The target was a helix-turn-helix domain-containing protein from Blautia.

Target sequence: MAKYKAQITEMDIEIIKKMAANDMNVTQTALGLNYHRNTVVYHLEKIERITGHNPYSFYGLVELISKFG

Starting antibody Fv, numbered sequentially along each chain: VH: EVKLEESGGGLVQAGGSMKLSCVASGFTFSKHAFNWVRQSPEKGLEWVAEIYSKKQKYATHYAESVKGRFSISRDDSRSTVYLQMNNLRAEDTGIYYCTRDGTSPPTTMDYWGQGTSVTVSS VL: DIVLTQSPASLAVSPGQRATISCRPSESVTDGGINFLNWFQQKPGQPPKLLIYAGSILQSGVPARFTGSGSGTDFSLNIHPMEEDDIAMYFCQQAMGESYTFGGGTKLEIK

Predicted starting complex, target first:
Amino acid sequence: MAKYKAQITEMDIEIIKKMAANDMNVTQTALGLNYHRNTVVYHLEKIERITGHNPYSFYGLVELISKFG
Amino acid sequence: EVKLEESGGGLVQAGGSMKLSCVASGFTFSKHAFNWVRQSPEKGLEWVAEIYSKKQKYATHYAESVKGRFSISRDDSRSTVYLQMNNLRAEDTGIYYCTRDGTSPPTTMDYWGQGTSVTVSS
Amino acid sequence: DIVLTQSPASLAVSPGQRATISCRPSESVTDGGINFLNWFQQKPGQPPKLLIYAGSILQSGVPARFTGSGSGTDFSLNIHPMEEDDIAMYFCQQAMGESYTFGGGTKLEIK
């Protein structure tokens, strides 16, 4: 867990939580955070690469929220 | 070698329909988003549509100029992207390119096919 | 839609010299600290080829003589030293995801 904390930012955590709140909908997550859609995609792809968990899926988000939430 | 190969273009009358195909090879098709982009002397390069990957639930996005007339789809088992074009207009004339989006890191339109020509006559 | 204004429309540069192409989006293409600005090269009879993404990052296989810089509403592509192989059209493109738009292009020739 300490391995990921230097690479996972507050913005990443904000996006993970909003994905969970918005039923894993990228467009709604972007609107809710006042970001463009591809900003959210960029961060979700980074999160998956670093952690190995799929942030577009329910089980992936459960793991991510338990680690960073 | 990444390869994208478009087909299905040609001459079509205004108001007609046409379906383009793009066959991909040399990479894991299911991990990538894809676009159609067209090019004409009058309008230059113009993005048409995008389809996201399976993990992104195949979400689609369209340029305003084609909404309601064009439909992007994909068949991951055939490594193929499609563009169904209905109610074609003269301004839809151009070369249609299939493009993919890169992963790790995300990059928009990192590879392009050779294009297929579409001419809409009145 | 975000309009990308490229300048100049045409540029002639001697081999070994520096070519500089400007791209000015009508609104910022920097979001969440990311520059959503790409540069493409298109040679006659060929599709566009990605050179630079995220404003300044070189695509794999692209020579280091291509340099991208800038942010927000002001971006540049620099080619130094200019080589004969660099004769092409050059396009900028914004990639923020609501829609994607391209600049009008810059034709680069040998002087």
């Amino acid at each position: 867990m300490a391995k990921y904390k230097a690479q996972i930012t507050e913005m990443d955590i904000e996006i993970i939580k909003k994905m969970a709140a918005n039923d894993m909908n990228v467009t709604q997550t972007a609107l809710g955070l006042n970001y463009h859609r591809n900003t959210v995609v960029y961060h979700l792809e980074k999160i998956e690469r670093i952690t190995g968990h799929n942030p577009y899926s329910f089980y992936g988000l459960v793991e991510l929220i338990s680690k960073f939430g | 070698e990444v390869k994208l190969e478009e087909s299905g273009g040609g001459l079509v009358q205004a108001g007609g329909s046409m379906k383009l195909s793009c066959v991909a090879s040399g990479f894991t098709f299911s991990k990538h988003a894809f676009n159609w982009v067209r090019q004409s002397p009058e309008k230059g390069l113009e993005w048409v549509a995008e389809i996201y990957s399976k993990k992104q639930k195949y979400a689609t996005h369209y340029a305003e100029s084609v909404k309601g007339r064009f439909s992007i789809s994909r068949d991951d088992s055939r490594s193929t992207v499609y563009l169904q074009m209905n109610n074609l207009r003269a301004e839809d004339t151009g070369i249609y390119y299939c493009t993919r989006d890169g992963t790790s890191p995300p990059t928009t339109m990192d590879y392009w096919g050779q294009g297929t020509s579409v001419t809409v006559s009145s | 839609d975000i309009v990308l204004t490229q300048s100049p429309a045409s540029l002639a540069v001697s081999p070994g010299q520096r070519a500089t192409i400007s791209c000015r989006p009508s609104e910022s293409v920097t979001d969440g600290g990311i520059n959503f600005l790409n540069w493409f090269q298109q040679k006659p009879g060929q599709p566009p080829k990605l050179l630079i993404y995220a404003g300044s990052i070189l695509q794999s296989g692209v020579p280091a003589r291509f340099t991208g810089s800038g942010s927000g509403t002001d971006f540049s592509l620099n080619i130094h030293p200019m080589e004969e192989d660099d004769i092409a059209m050059y396009f900028c493109q914004q990639a923020m995801g609501e829609s994607y738009t391209f600049g009008g292009g810059t034709k680069l020739e040998i002087k």

All structures and binding effects here were computed, and none has been checked by experiment.

## Mutant 1

We began in CDR-L1 with light p.Asp31Glu. The aspartate hydrogen-bonded to the target's Thr39 and His36 backbone. This mutation was expected to help, and it became the best design so far. Glutamate kept those bonds, added one to the His36 side chain, and packed against target Tyr35, His36 and Thr39. Its extra methylene probably supplied the reach.

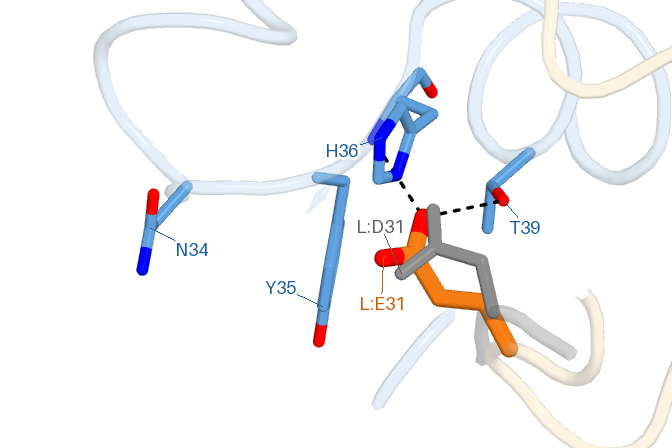
Light p.Asp31Glu near target Tyr35, His36 and Thr39, with the old side chain gray, the new one orange and the target blue. The close-ups each come from a single predicted structure, whose polar contacts are dashed; the text counts only contacts that most of the models share.

## Mutant 2

Light p.Phe36Leu replaced a CDR-L1 ring that rested on target Asn38 and Thr39. The mutant ranked worse than the best design so far and was dropped. Leucine reached only Thr39, suggesting that the broad ring was needed to cover Asn38 too.

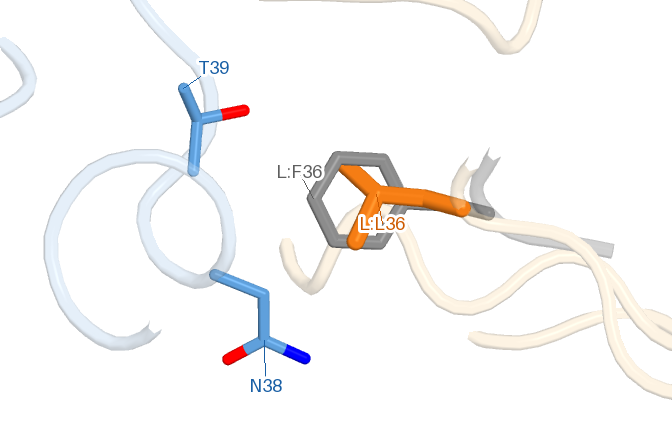
Light p.Phe36Leu beside target Asn38 and Thr39.

## Mutant 3

Light p.Glu31Ser + p.Phe36Thr shrank both the glutamate at target Tyr35, His36 and Thr39 and the ring on Asn38 and Thr39. The pair ranked far worse. No reliable binding arrangement emerged, perhaps because small hydroxyl side chains could not span this patch, though neither mutation could be blamed individually.

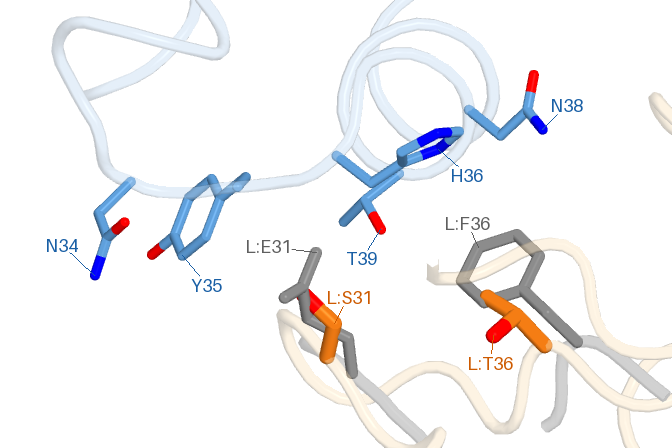
Light p.Glu31Ser + p.Phe36Thr near target His36, Asn38 and Thr39.

## Mutant 4

Next came heavy p.Gln56Asn + light p.Glu31Ser. The CDR-H2 glutamine packed against and hydrogen-bonded to target Tyr56, while the glutamate bonded to target His36 and Thr39. Together they were expected to hurt badly. Again the antibody's placement was uncertain. Serine at light 31 was common to this mutant and the previous one, which made it a suspect without proving the case.

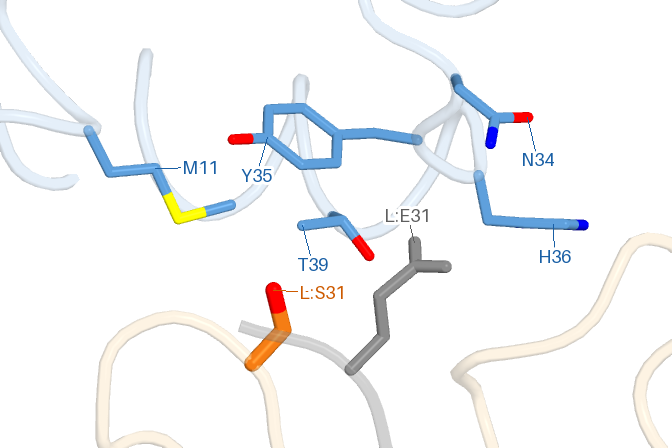
Light p.Glu31Ser near target Tyr35, His36 and Thr39.

## Mutant 5

Heavy p.Ser104Asp + light p.Glu98Asp altered CDR-H3 and CDR-L3. The serine had no consistent partner, and the glutamate only grazed target His36 and Arg37. This combination ranked better and took over as the best design so far.

Heavy Asp104 formed a salt bridge with target Arg49. Light Asp98 packed on target His36 and hydrogen-bonded to the Arg37 backbone, while heavy Tyr52 let go of target Asn38 and Val41. The new charge pair, the closer fit of the shorter acid, or both could explain the gain.

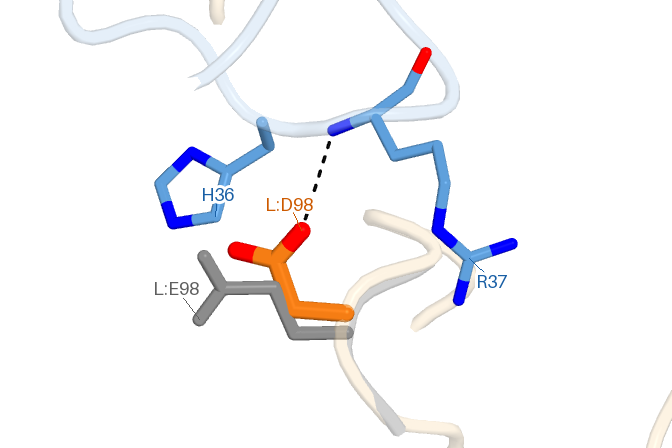
Light p.Glu98Asp beside target His36 and Arg37.

## Mutant 6

Light p.Gly97Ser added a side chain to a CDR-L3 residue whose backbone hydrogen-bonded to target Arg37. Small as it was, the mutation ranked far worse. That bond vanished, as did the backbone pairing of light Met96 with target Asn38. The loop probably needed glycine's compactness or its unusual backbone angles.

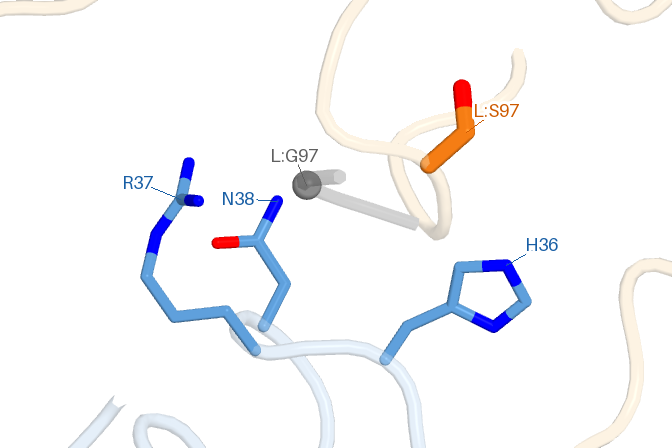
Light p.Gly97Ser near target His36, Arg37 and Asn38.

## Mutant 7

With light p.Phe36Ile, we returned to the ring covering target Asn38 and Thr39. It was expected to hurt severely, and the complex could not be modelled with confidence. Like leucine, isoleucine is hydrophobic but lacks a flat face, so shape seemed to matter here.

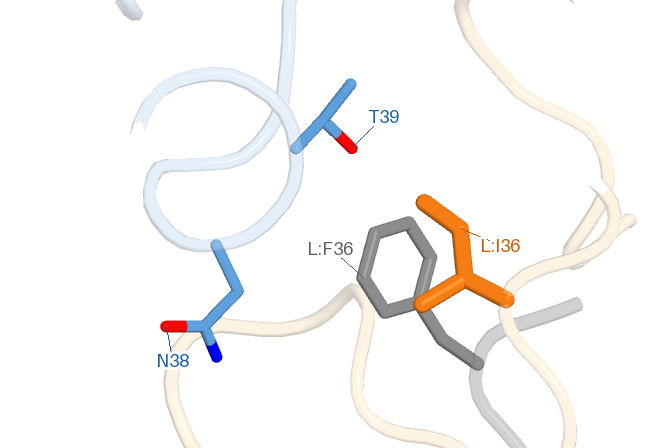
Light p.Phe36Ile beside target Asn38 and Thr39.

## Mutant 8

Light p.Met96Ser + p.Gly97Ser changed adjacent CDR-L3 residues. Methionine packed on target His36 and paired backbones with Asn38, and the glycine backbone bonded to target Arg37. The result ranked far worse. Light Ser96 bonded through its backbone to target His36 instead, and light Ser97 made only glancing contact. Replacing glycine alone had already been costly, so methionine's contribution remained unclear.

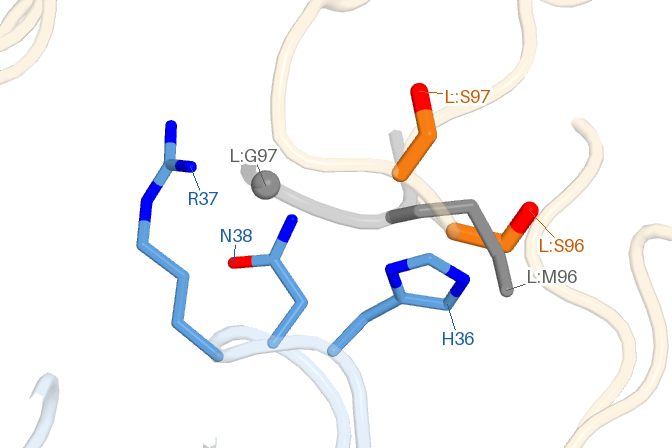
Light p.Met96Ser + p.Gly97Ser near target His36, Arg37 and Asn38.

## Mutant 9

Light p.Gly97Lys put a long, positive side chain on the residue bonded to target Arg37. A much worse ranking followed. The lysine backbone bonded to target Asn38 instead, light Met96 lost its pairing there, and heavy Glu50 lost its salt bridge to target Arg37. Charge repulsion may have contributed, but neutral serine had also fared poorly, pointing to loop geometry.

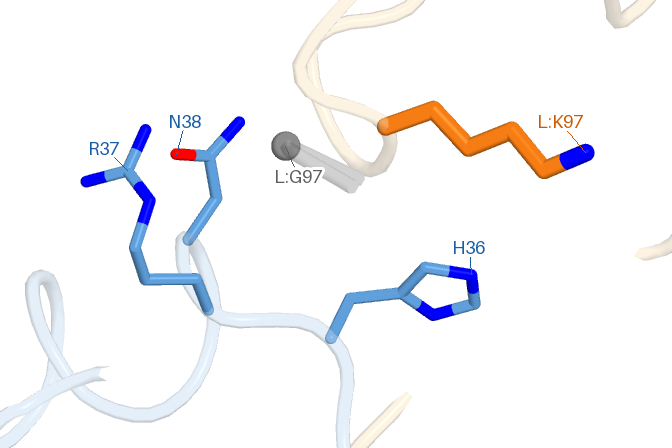
Light p.Gly97Lys near target His36, Arg37 and Asn38.

## Mutant 10

In CDR-L1, light p.Ile34Phe enlarged a side chain that lay against target Tyr42. This was expected to hurt considerably. Yet phenylalanine still packed on Tyr42, and light Phe36 now did too. The contacts did not explain the drop.

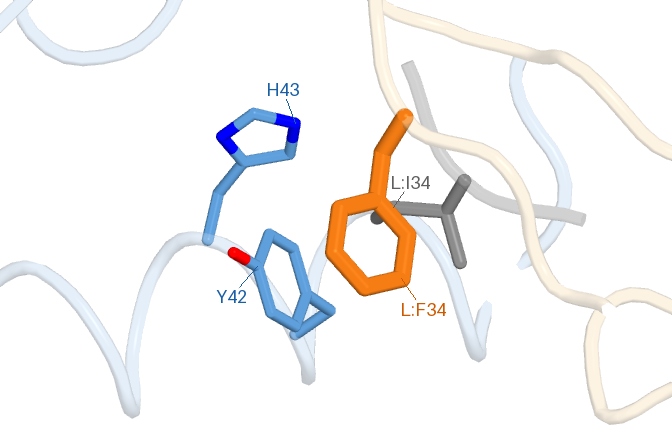
Light p.Ile34Phe beside target Tyr42 and His43.

## Mutant 11

Heavy p.Tyr52Lys + p.Pro105Leu replaced a CDR-H2 tyrosine that packed on and hydrogen-bonded to target Arg37, along with a CDR-H3 proline lacking stable contacts. The pair ranked worse. Lysine bonded to target Asn38 and leucine reached target Tyr42, but the ring's hold on Arg37 was gone, as was the salt bridge from heavy Asp104 to target Arg49. Those losses plausibly outweighed the gains.

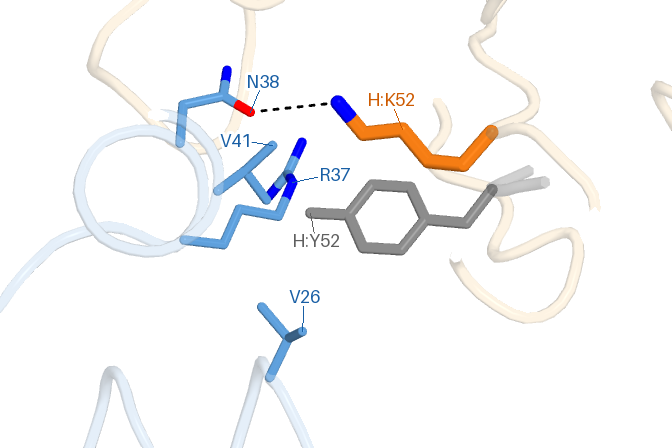
Heavy p.Tyr52Lys near target Arg37, Asn38 and Val41.

## Mutant 12

Heavy p.Tyr52His + p.Lys57Arg changed the same tyrosine on target Arg37 and a CDR-H2 lysine that brushed target Asp23, Met24 and Tyr56. These mutations were expected to hurt. Histidine kept a hydrogen bond to Arg37 without the packing, and arginine bonded to the Asp23 backbone, while heavy Gln56 lost its bond to target Tyr56. The larger ring may have been valuable, although it was never replaced alone.

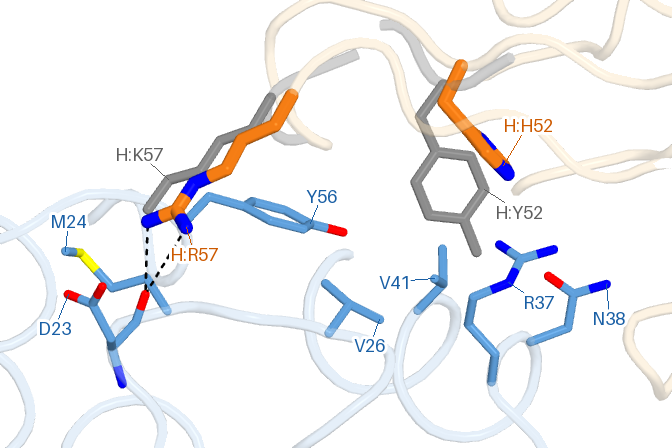
Heavy p.Tyr52His + p.Lys57Arg near target Asp23, Arg37 and Tyr56.

## Mutant 13

Light p.Ile34Leu moved the branch point of the side chain touching target Tyr42. It ranked worse, though less severely than phenylalanine had. Leucine made the same contact, so a subtle preference for isoleucine's shape could only be inferred.

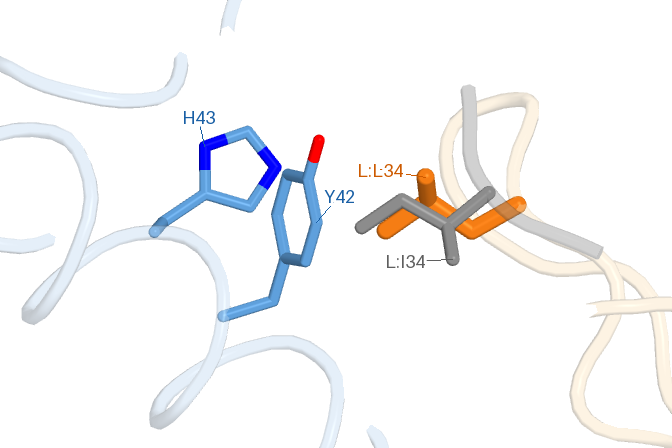
Light p.Ile34Leu beside target Tyr42 and His43.

## Mutant 14

Heavy p.Glu50Gln neutralized the CDR-H2 acid that formed a salt bridge with target Arg37. The prediction was that this would hurt. Glutamine still hydrogen-bonded to the arginine, but the framework residue heavy His61 lost its bond to target Thr27. Because the amide is nearly the same size as the acid, the missing charge was the likely cause.

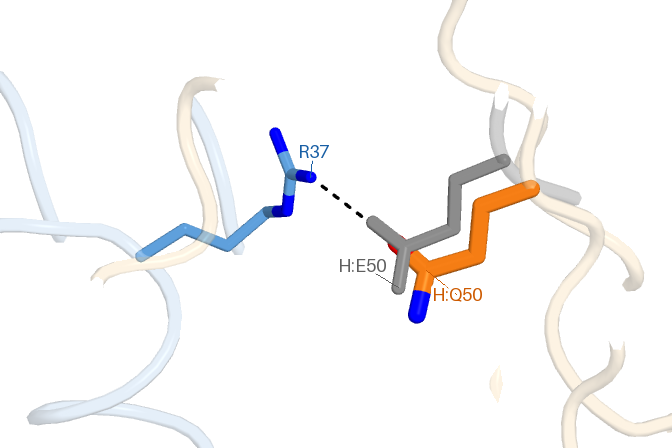
Heavy p.Glu50Gln beside target Arg37.

## Mutant 15

Then came heavy p.Pro106Ala + light p.Asp98Glu. The CDR-H3 proline packed on target Tyr42 and Glu45, and the aspartate engaged target His36 and the Arg37 backbone. This mutant ranked far worse. Alanine retained only Tyr42, glutamate switched to a salt bridge with Arg37, and light Met96 lost its pairing with target Asn38. A looser heavy loop or a displaced light loop could have been responsible.

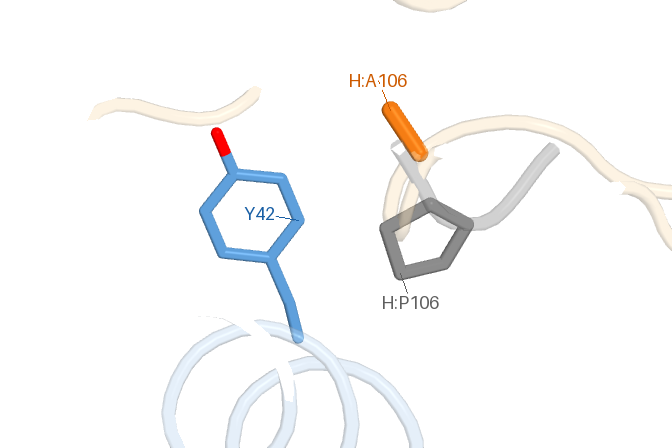
Heavy p.Pro106Ala beside target Tyr42, with the earlier binder superimposed on the new pose.

## Mutant 16

Light p.Ala95Asp introduced an acid in CDR-L3, where alanine's backbone hydrogen-bonded to target Asn38. It was expected to hurt. That bond survived, but light Met96 no longer paired with target Asn38, and heavy Tyr52 stopped packing on target Arg37. The larger, charged side chain may have nudged the interface out of alignment.

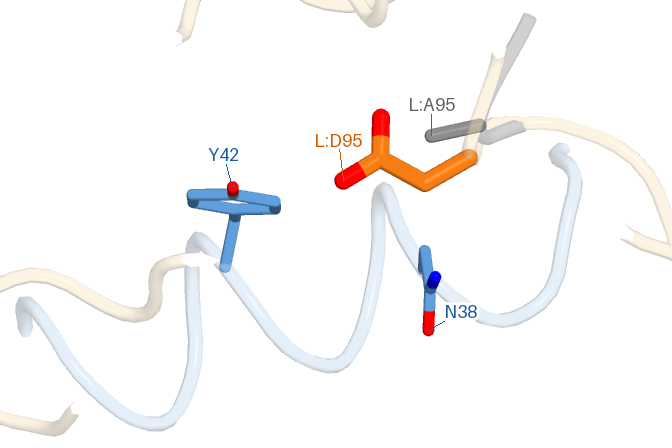
Light p.Ala95Asp near target Asn38 and Tyr42.

## Mutant 17

Heavy p.Lys55Arg + light p.Gly97Asp changed a CDR-H2 lysine, which formed salt bridges with target Glu45 and Glu48 and packed on Tyr56, together with the glycine bonded to target Arg37. The combination ranked far worse. Arginine preserved the lysine's contacts, whereas aspartate packed on target His36 and lost the Arg37 bond. Given the earlier substitutions at light 97, losing glycine was the likelier cause.

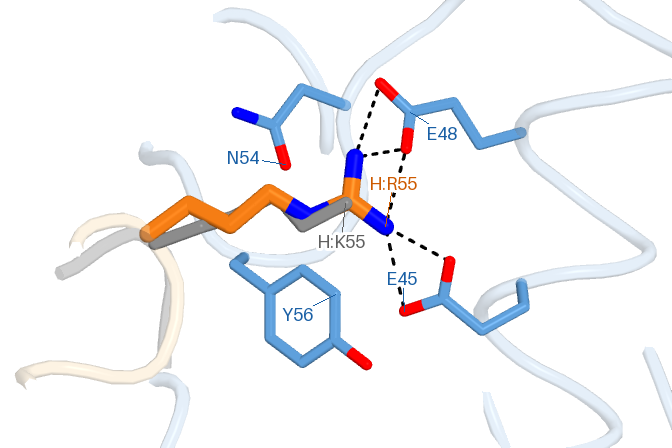
Heavy p.Lys55Arg near target Glu45, Glu48 and Tyr56.

## The design and its target

The best design overall was mutant 5, carrying heavy p.Ser104Asp + light p.Asp31Glu + light p.Glu98Asp. It ranked far better than the starting antibody, with moderate confidence in its predicted interface.

Final sequence: VH: EVKLEESGGGLVQAGGSMKLSCVASGFTFSKHAFNWVRQSPEKGLEWVAEIYSKKQKYATHYAESVKGRFSISRDDSRSTVYLQMNNLRAEDTGIYYCTRDGTDPPTTMDYWGQGTSVTVSS VL: DIVLTQSPASLAVSPGQRATISCRPSESVTEGGINFLNWFQQKPGQPPKLLIYAGSILQSGVPARFTGSGSGTDFSLNIHPMEEDDIAMYFCQQAMGDSYTFGGGTKLEIK

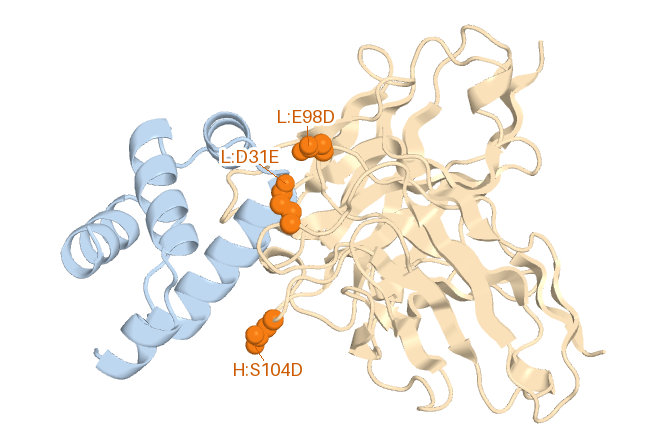
The final complex, with the target pale blue, the binder pale orange and side chains differing from the start as orange spheres.

So what did this target want? The predictions favored a close fit around its His36, Arg37, Asn38 and Thr39. That meant glutamate's reach at light 31, a phenylalanine ring at light 36, and a CDR-L3 backbone held close, with alanine at light 95 and, above all, glycine at light 97. Target Arg37 was best met by an acid at heavy 50 and probably tyrosine at heavy 52, while target Tyr42 preferred isoleucine at light 34.

The favored design also placed a positive side chain at heavy 55 against target Glu45 and Glu48, proline at heavy 106, and aspartates at heavy 104 and light 98, though none of these was tested alone. The predictions argued against adding a side chain at light 97, trading away the interface rings, enlarging light 34 or neutralizing heavy 50. New contacts elsewhere did not make up for disturbing the backbone bonds at target Arg37 and Asn38.